User: A phenylalanine on a target loop marks this site, next to a helical stretch rich in charged side chains. The target is a serine hydrolase domain-containing protein from Diaporthales, and the design is a 63-residue minibinder.

Target sequence: MGKPKILCLHGGGTNPDIHQFQSRKLNILIDRKYDLVTPKGIIDCGAGPGMLPFFEGSDFAQWIWDGKGNEEWNNNHEVEHEEWADLPKLVDIYHKQGPFVGIIAFSQGAKVGMHLVKWLQENEPDDALKFFVLICCTSPFRGKRQPGEPGVPAAESITIPSLHLIAEKDEWHNQGEIIVKCFKDPVVIRSQEGHHMPMDNGLNKKIVEFVNQRAAA

Starting binder: SKDTKEARKLLPEIKKAKGLPPKREKLYDKLKAVVDKIENKKIQEILKDAVKDVKEDIKEDKK

How does the binder sit?

Expert: All structures and binding outcomes here come from computational prediction, not measurement. The binder's first and third helices cover target F54, the loop phenylalanine, and F21. Its third helix continues past target R24, K25, I28 and R32.

User: The first mutant is D49L. Binder D49 forms salt bridges with target R24 and K25. What happens?

Expert: Predicted affinity falls sharply, and no reliable bound arrangement emerges. Leucine cannot pair with those positive charges, which probably explains the loss.

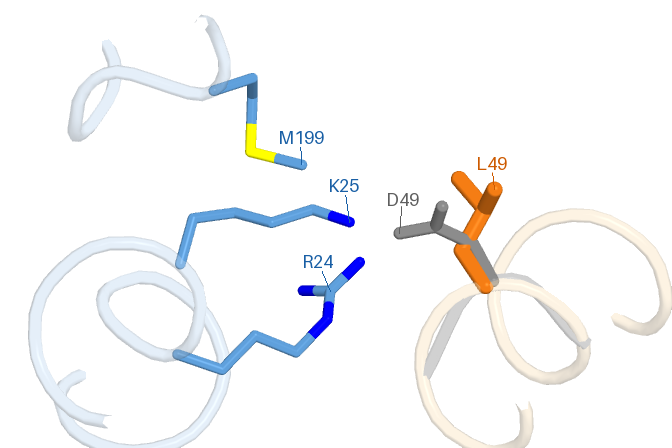
D49L overlaid on the earlier pose near target R24 and K25, with the old side chain gray, the new one orange and target residues blue. Here and below, any dashes link polar atoms that lie close in one sampled model; the text goes by what most predictions agree on, which may be fewer bonds.

User: What about R8D with L47F? Binder R8 lies against target F54 and F55 and hydrogen-bonds to the F54 backbone, while binder L47 touches F54.

Expert: Predicted binding is greatly reduced, leaving the binder's placement uncertain. Aspartate cannot donate that hydrogen bond, and phenylalanine may crowd F54; either could be responsible.

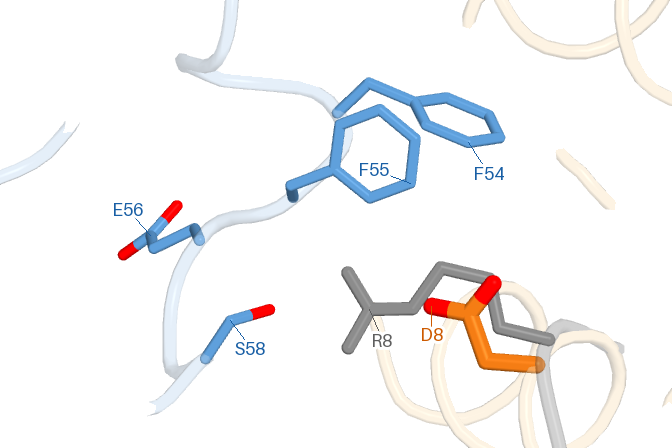
R8D overlaid on the earlier pose near target F54 and F55.

User: Binder K18, in a loop, pairs with target D31 but sits near the like charge of R32. How does K18L do?

Expert: It is predicted to diminish binding severely, and the model finds no convincing complex. The salt bridge seems to outweigh any repulsion from R32.

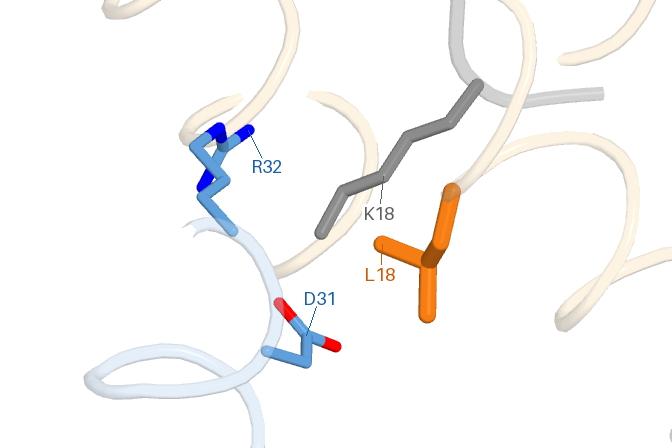
K18L overlaid on the earlier pose near target D31 and R32.

User: Suppose R8K, at the contact with target F54 and F55, comes with I46Y. Binder I46 rests on target F21 and F54.

Expert: Predicted affinity falls. K8 keeps the backbone hydrogen bond and F54 contact but loses F55, while Y46 touches both of isoleucine's partners. The lost packing or tyrosine's bulk might be the cost.

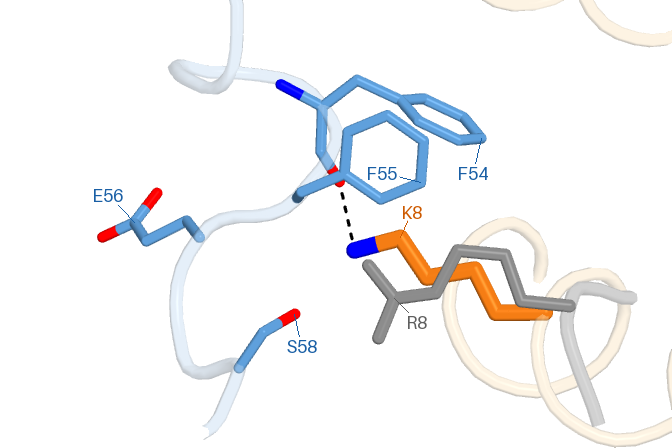
R8K beside target F54 and F55.

User: Binder K15, in the first helix, only grazes target D31. What does K15M do?

Expert: Predicted binding is improved, making this the best design so far. M15 brushes target I28 and D31, and binder K18 now packs against D31. An uncharged, flexible chain may suit the neighborhood of I28, though such light contacts explain little.

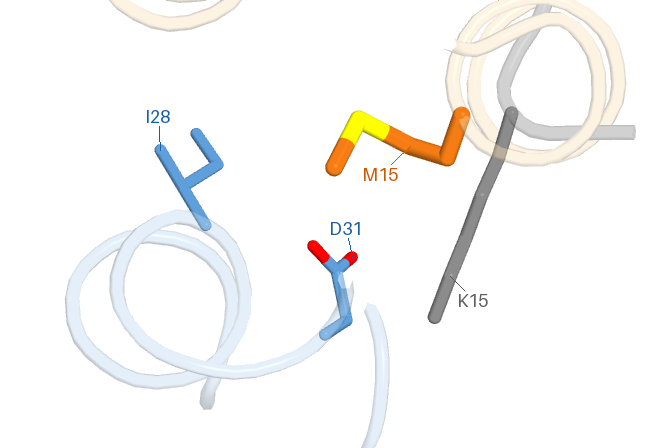
K15M beside target I28 and D31.

User: With M15 carried forward, what about I46E and L47A? Both original residues touch target F54, and I46 also meets F21.

Expert: Predicted affinity falls far below that of the best design so far. E46 only skims target F21, R24 and F54, and A47 makes no lasting contact. Together they likely strip hydrophobic cover from the aromatic rings.

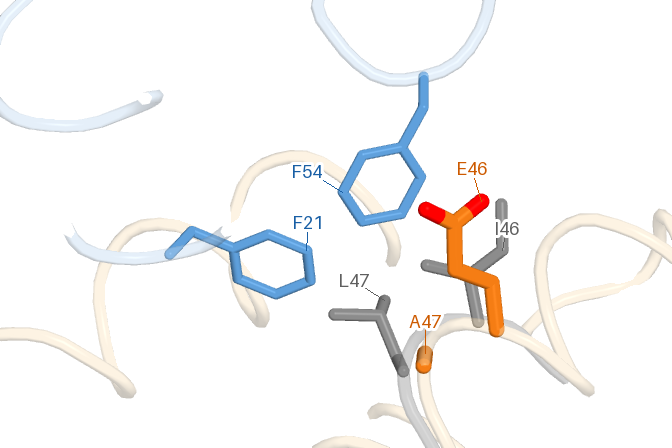
I46E and L47A beside target F21 and F54.

User: Next is R8N with K18I. Here binder R8 also hydrogen-bonds to target S58, besides contacting F54 and F55. K18 lies against D31 and R32, pairing with D31.

Expert: The pair is predicted to diminish binding drastically, with no dependable docking position. Asparagine lacks arginine's reach and isoleucine lacks lysine's charge, so both may contribute.

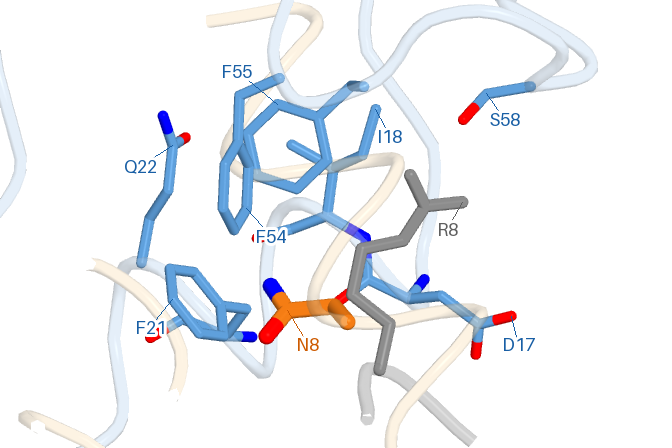
R8N overlaid on the earlier pose near target F54, F55 and S58.

User: And L47V with D49L, changing a contact with target F54 and the salt bridges to R24 and K25?

Expert: Predicted binding is much reduced. V47 still touches F54, but L49 hardly reaches R24, and binder I46 loses F21 and F54. Binder R8 gains a hydrogen bond to the target E56 backbone. The missing charge could suffice, given the earlier D49L mutant; valine's share is unclear.

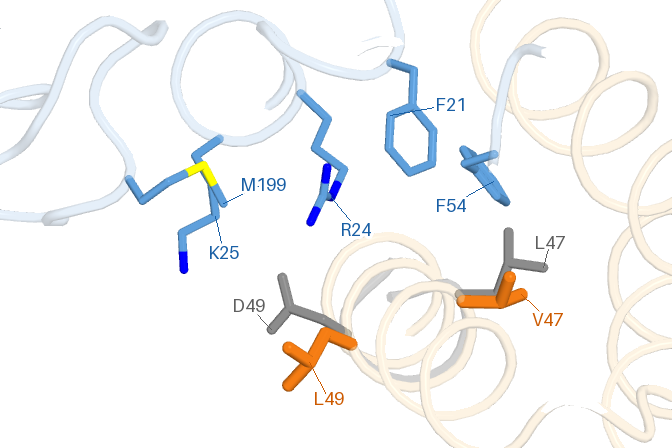
D49L and L47V beside target F21, R24, K25 and F54.

User: What does I46F do alone, where isoleucine meets target F21 and F54?

Expert: Predicted affinity falls steeply. F46 touches the same rings, so the contacts don't explain it. A rigid ring may fit this space poorly, as tyrosine may have.

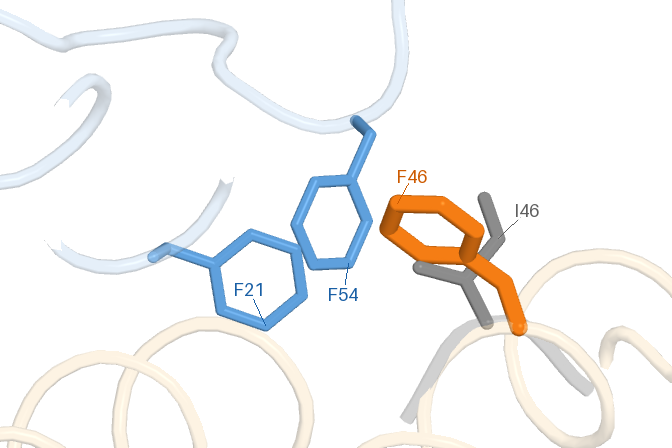
I46F beside target F21 and F54.

User: How does D49Q fare, in place of the aspartate pairing with target R24 and K25?

Expert: Predicted binding is reduced by a wide margin. Q49 barely meets R24, and binder D53 stops packing against that arginine. Polarity without charge appears insufficient.

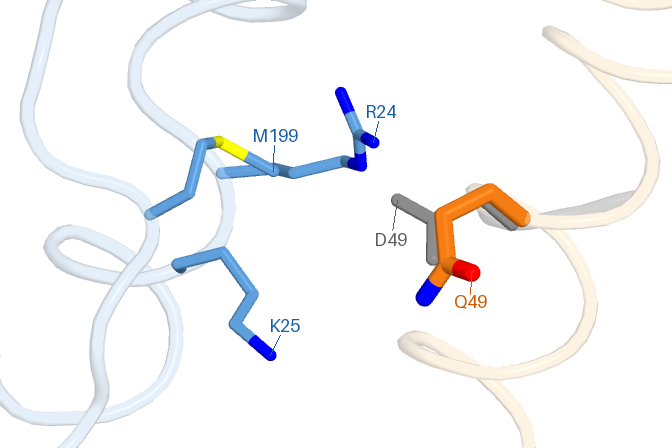
D49Q beside target R24 and K25.

User: The binder has its own R24, in its second helix, near the like charge of target R32. What about R24D?

Expert: This substitution is predicted to diminish binding greatly, and no trustworthy complex forms in the model. That contact doesn't explain it, since aspartate should attract R32. Perhaps the arginine supports the binder's own fold.

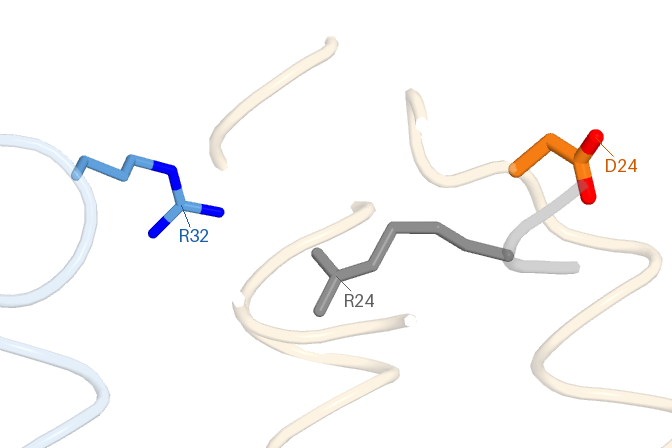
Binder R24D overlaid on the earlier pose near target R32.

User: Consider L11Y with I46K. Binder L11 touches target F21, and I46 touches F21 and F54.

Expert: Predicted binding is essentially unchanged, and neither substitution is kept. Y11 spreads across target Q20, F21 and R24, while K46 meets both rings, presumably through its carbon chain. Binder L47 gains F21, R8 bonds to the E56 backbone, and D53 loses its packing on target R24. Gains and losses may cancel.

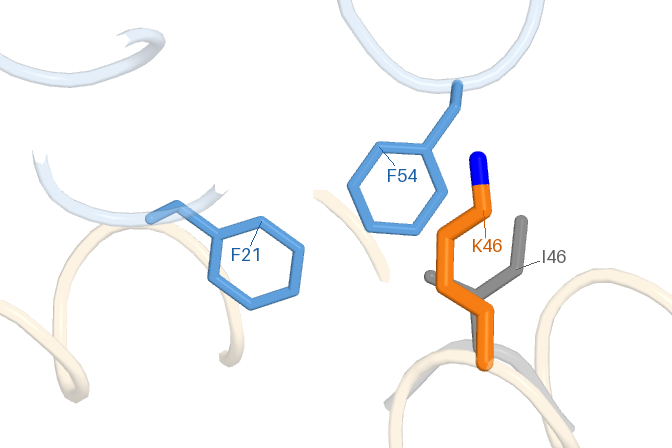
I46K beside target F21 and F54.

User: What if K18Y replaces the lysine that lies against target R32 and pairs with D31?

Expert: Predicted affinity falls a long way, with no credible bound position. Like leucine and isoleucine, tyrosine offers D31 no positive charge, a plausible common cause.

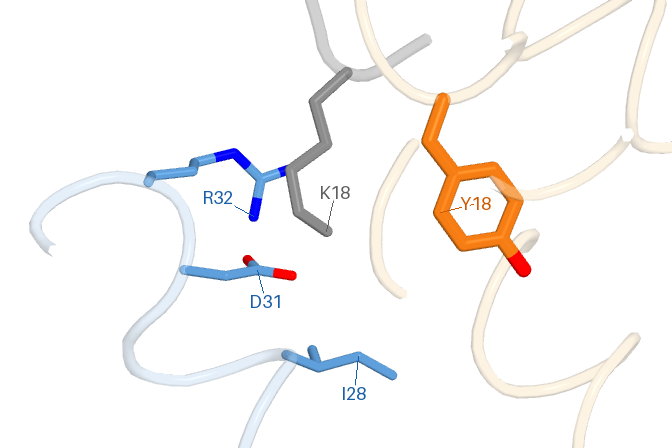
K18Y overlaid on the earlier pose near target D31 and R32.

User: Binder D61, near the chain's end, forms a salt bridge with target R32. And D61Q?

Expert: Predicted binding is strongly reduced. Q61 only grazes R32, although binder R8 gains the bond to the E56 backbone. Even this outlying charge pair seems important.

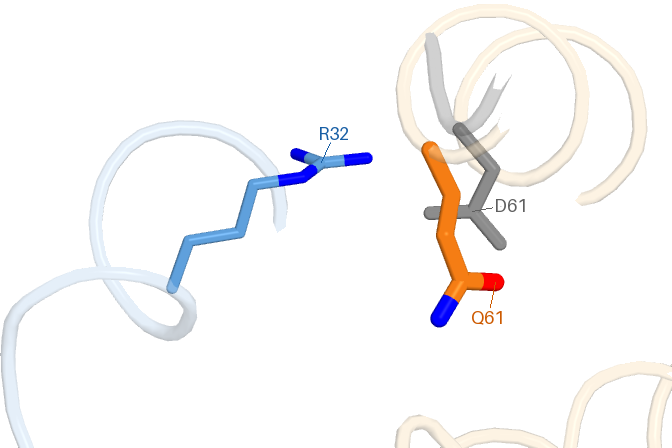
D61Q beside target R32.

User: D49N keeps roughly the shape of the aspartate that pairs with target R24 and K25. What follows?

Expert: Predicted affinity falls, though less than with glutamine. N49 scarcely touches R24 and the salt bridges are gone, suggesting that shape cannot replace charge.

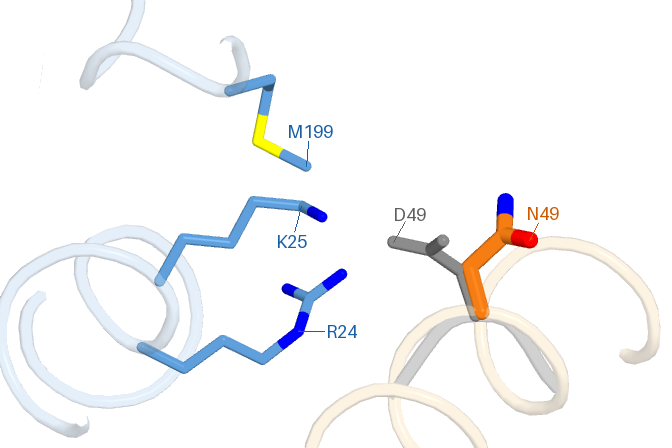
D49N beside target R24 and K25.

User: What about D49L alone, now alongside M15, at those same salt bridges to target R24 and K25?

Expert: Again predicted binding is greatly reduced, and the binder has no well-defined placement. M15 apparently cannot make up for the missing carboxylate.

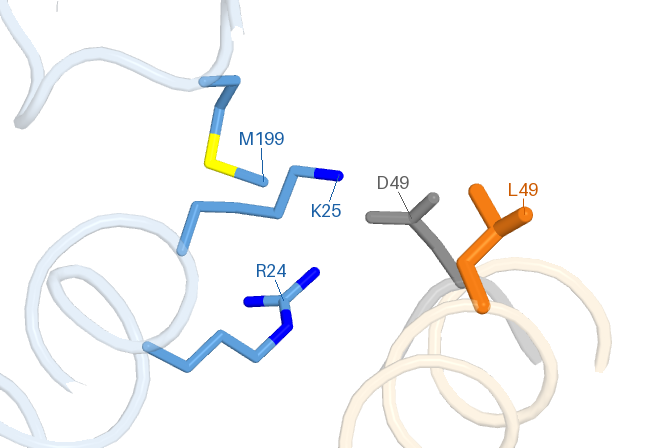
D49L beside target R24 and K25.

User: Take L11V with I43F. Binder L11 rests on target F21, and I43 on F54.

Expert: The pair is predicted to boost binding and joins M15 in the best design so far. V11 keeps F21, while F43 reaches target P53 as well as F54. Binder M15 now packs on target R24, K16 hydrogen-bonds to Q20, and R8 to the E56 backbone. The ring may cover the loop better, or valine may let the helix settle; their effects aren't separated.

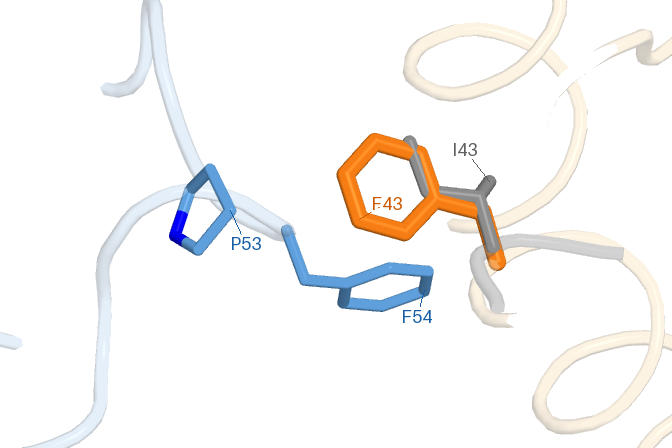
I43F beside target P53 and F54.

User: On that design, binder P12 lightly brushes target D17 and Q20. What does P12L do?

Expert: Predicted affinity rises, so L12 is kept. It packs against target D17, Q20 and F21, although the hydrogen bonds from binder R8 to E56 and S58, and from K16 to Q20, disappear. Broader packing probably outweighs them, and removing proline may steady the helix.

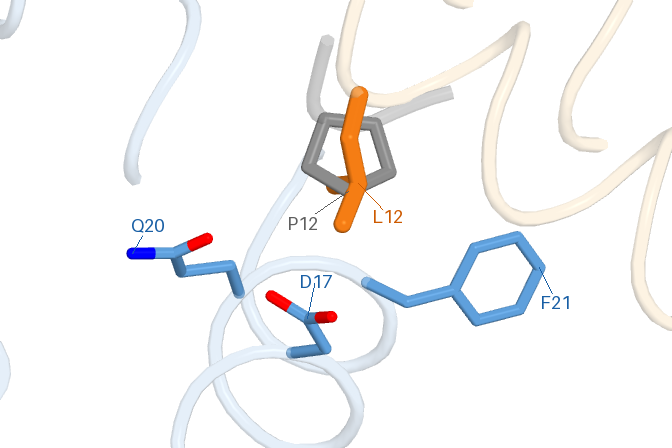
P12L beside target D17, Q20 and F21.

User: Which design is best overall?

Expert: The one carrying L11V, P12L, K15M and I43F. Its predicted binding is greatly improved over the start, and its interface is modelled with confidence.

Final binder: SKDTKEARKLVLEIMKAKGLPPKREKLYDKLKAVVDKIENKKFQEILKDAVKDVKEDIKEDKK

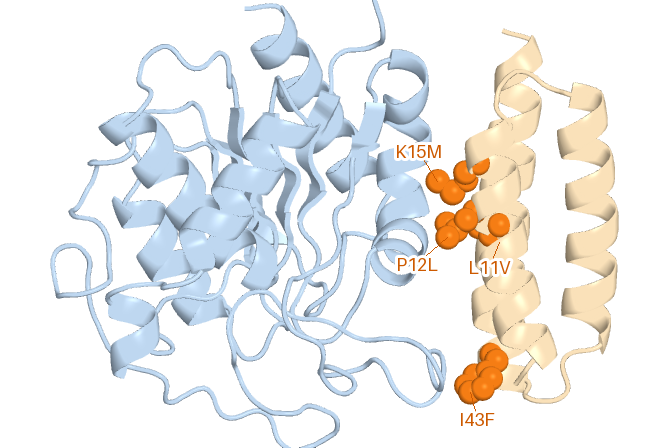
The whole final complex, with the target pale blue, the binder pale orange and side chains that differ from the start as orange spheres.

User: What does this target want from a binder?

Expert: The predictions favor hydrophobic cover over target F21 and F54, supplied by binder V11, L12, F43, I46, L47 and A50, with R8 lying across the rings and bonding to the F54 backbone. Leucine at binder position 12 and methionine at 15, beside target R24 and I28, are each favored individually. F43 and V11 are supported only as a pair.

They also favor matched charges: aspartate at binder position 49 for target R24 and K25, aspartate at 61 for R32, and lysine at 18 for D31. Binder D53 and D57 add salt bridges, though no mutant tests them.

The predictions argue against neutralizing binder positions 18, 49 or 61, putting an aromatic ring at 46, trading I46 and L47 together for an acidic and a tiny side chain, or turning binder R24 into aspartate. Every mutant replacing R8 also lowers predicted affinity, but each carries a second substitution, so keeping that arginine is the cautious choice.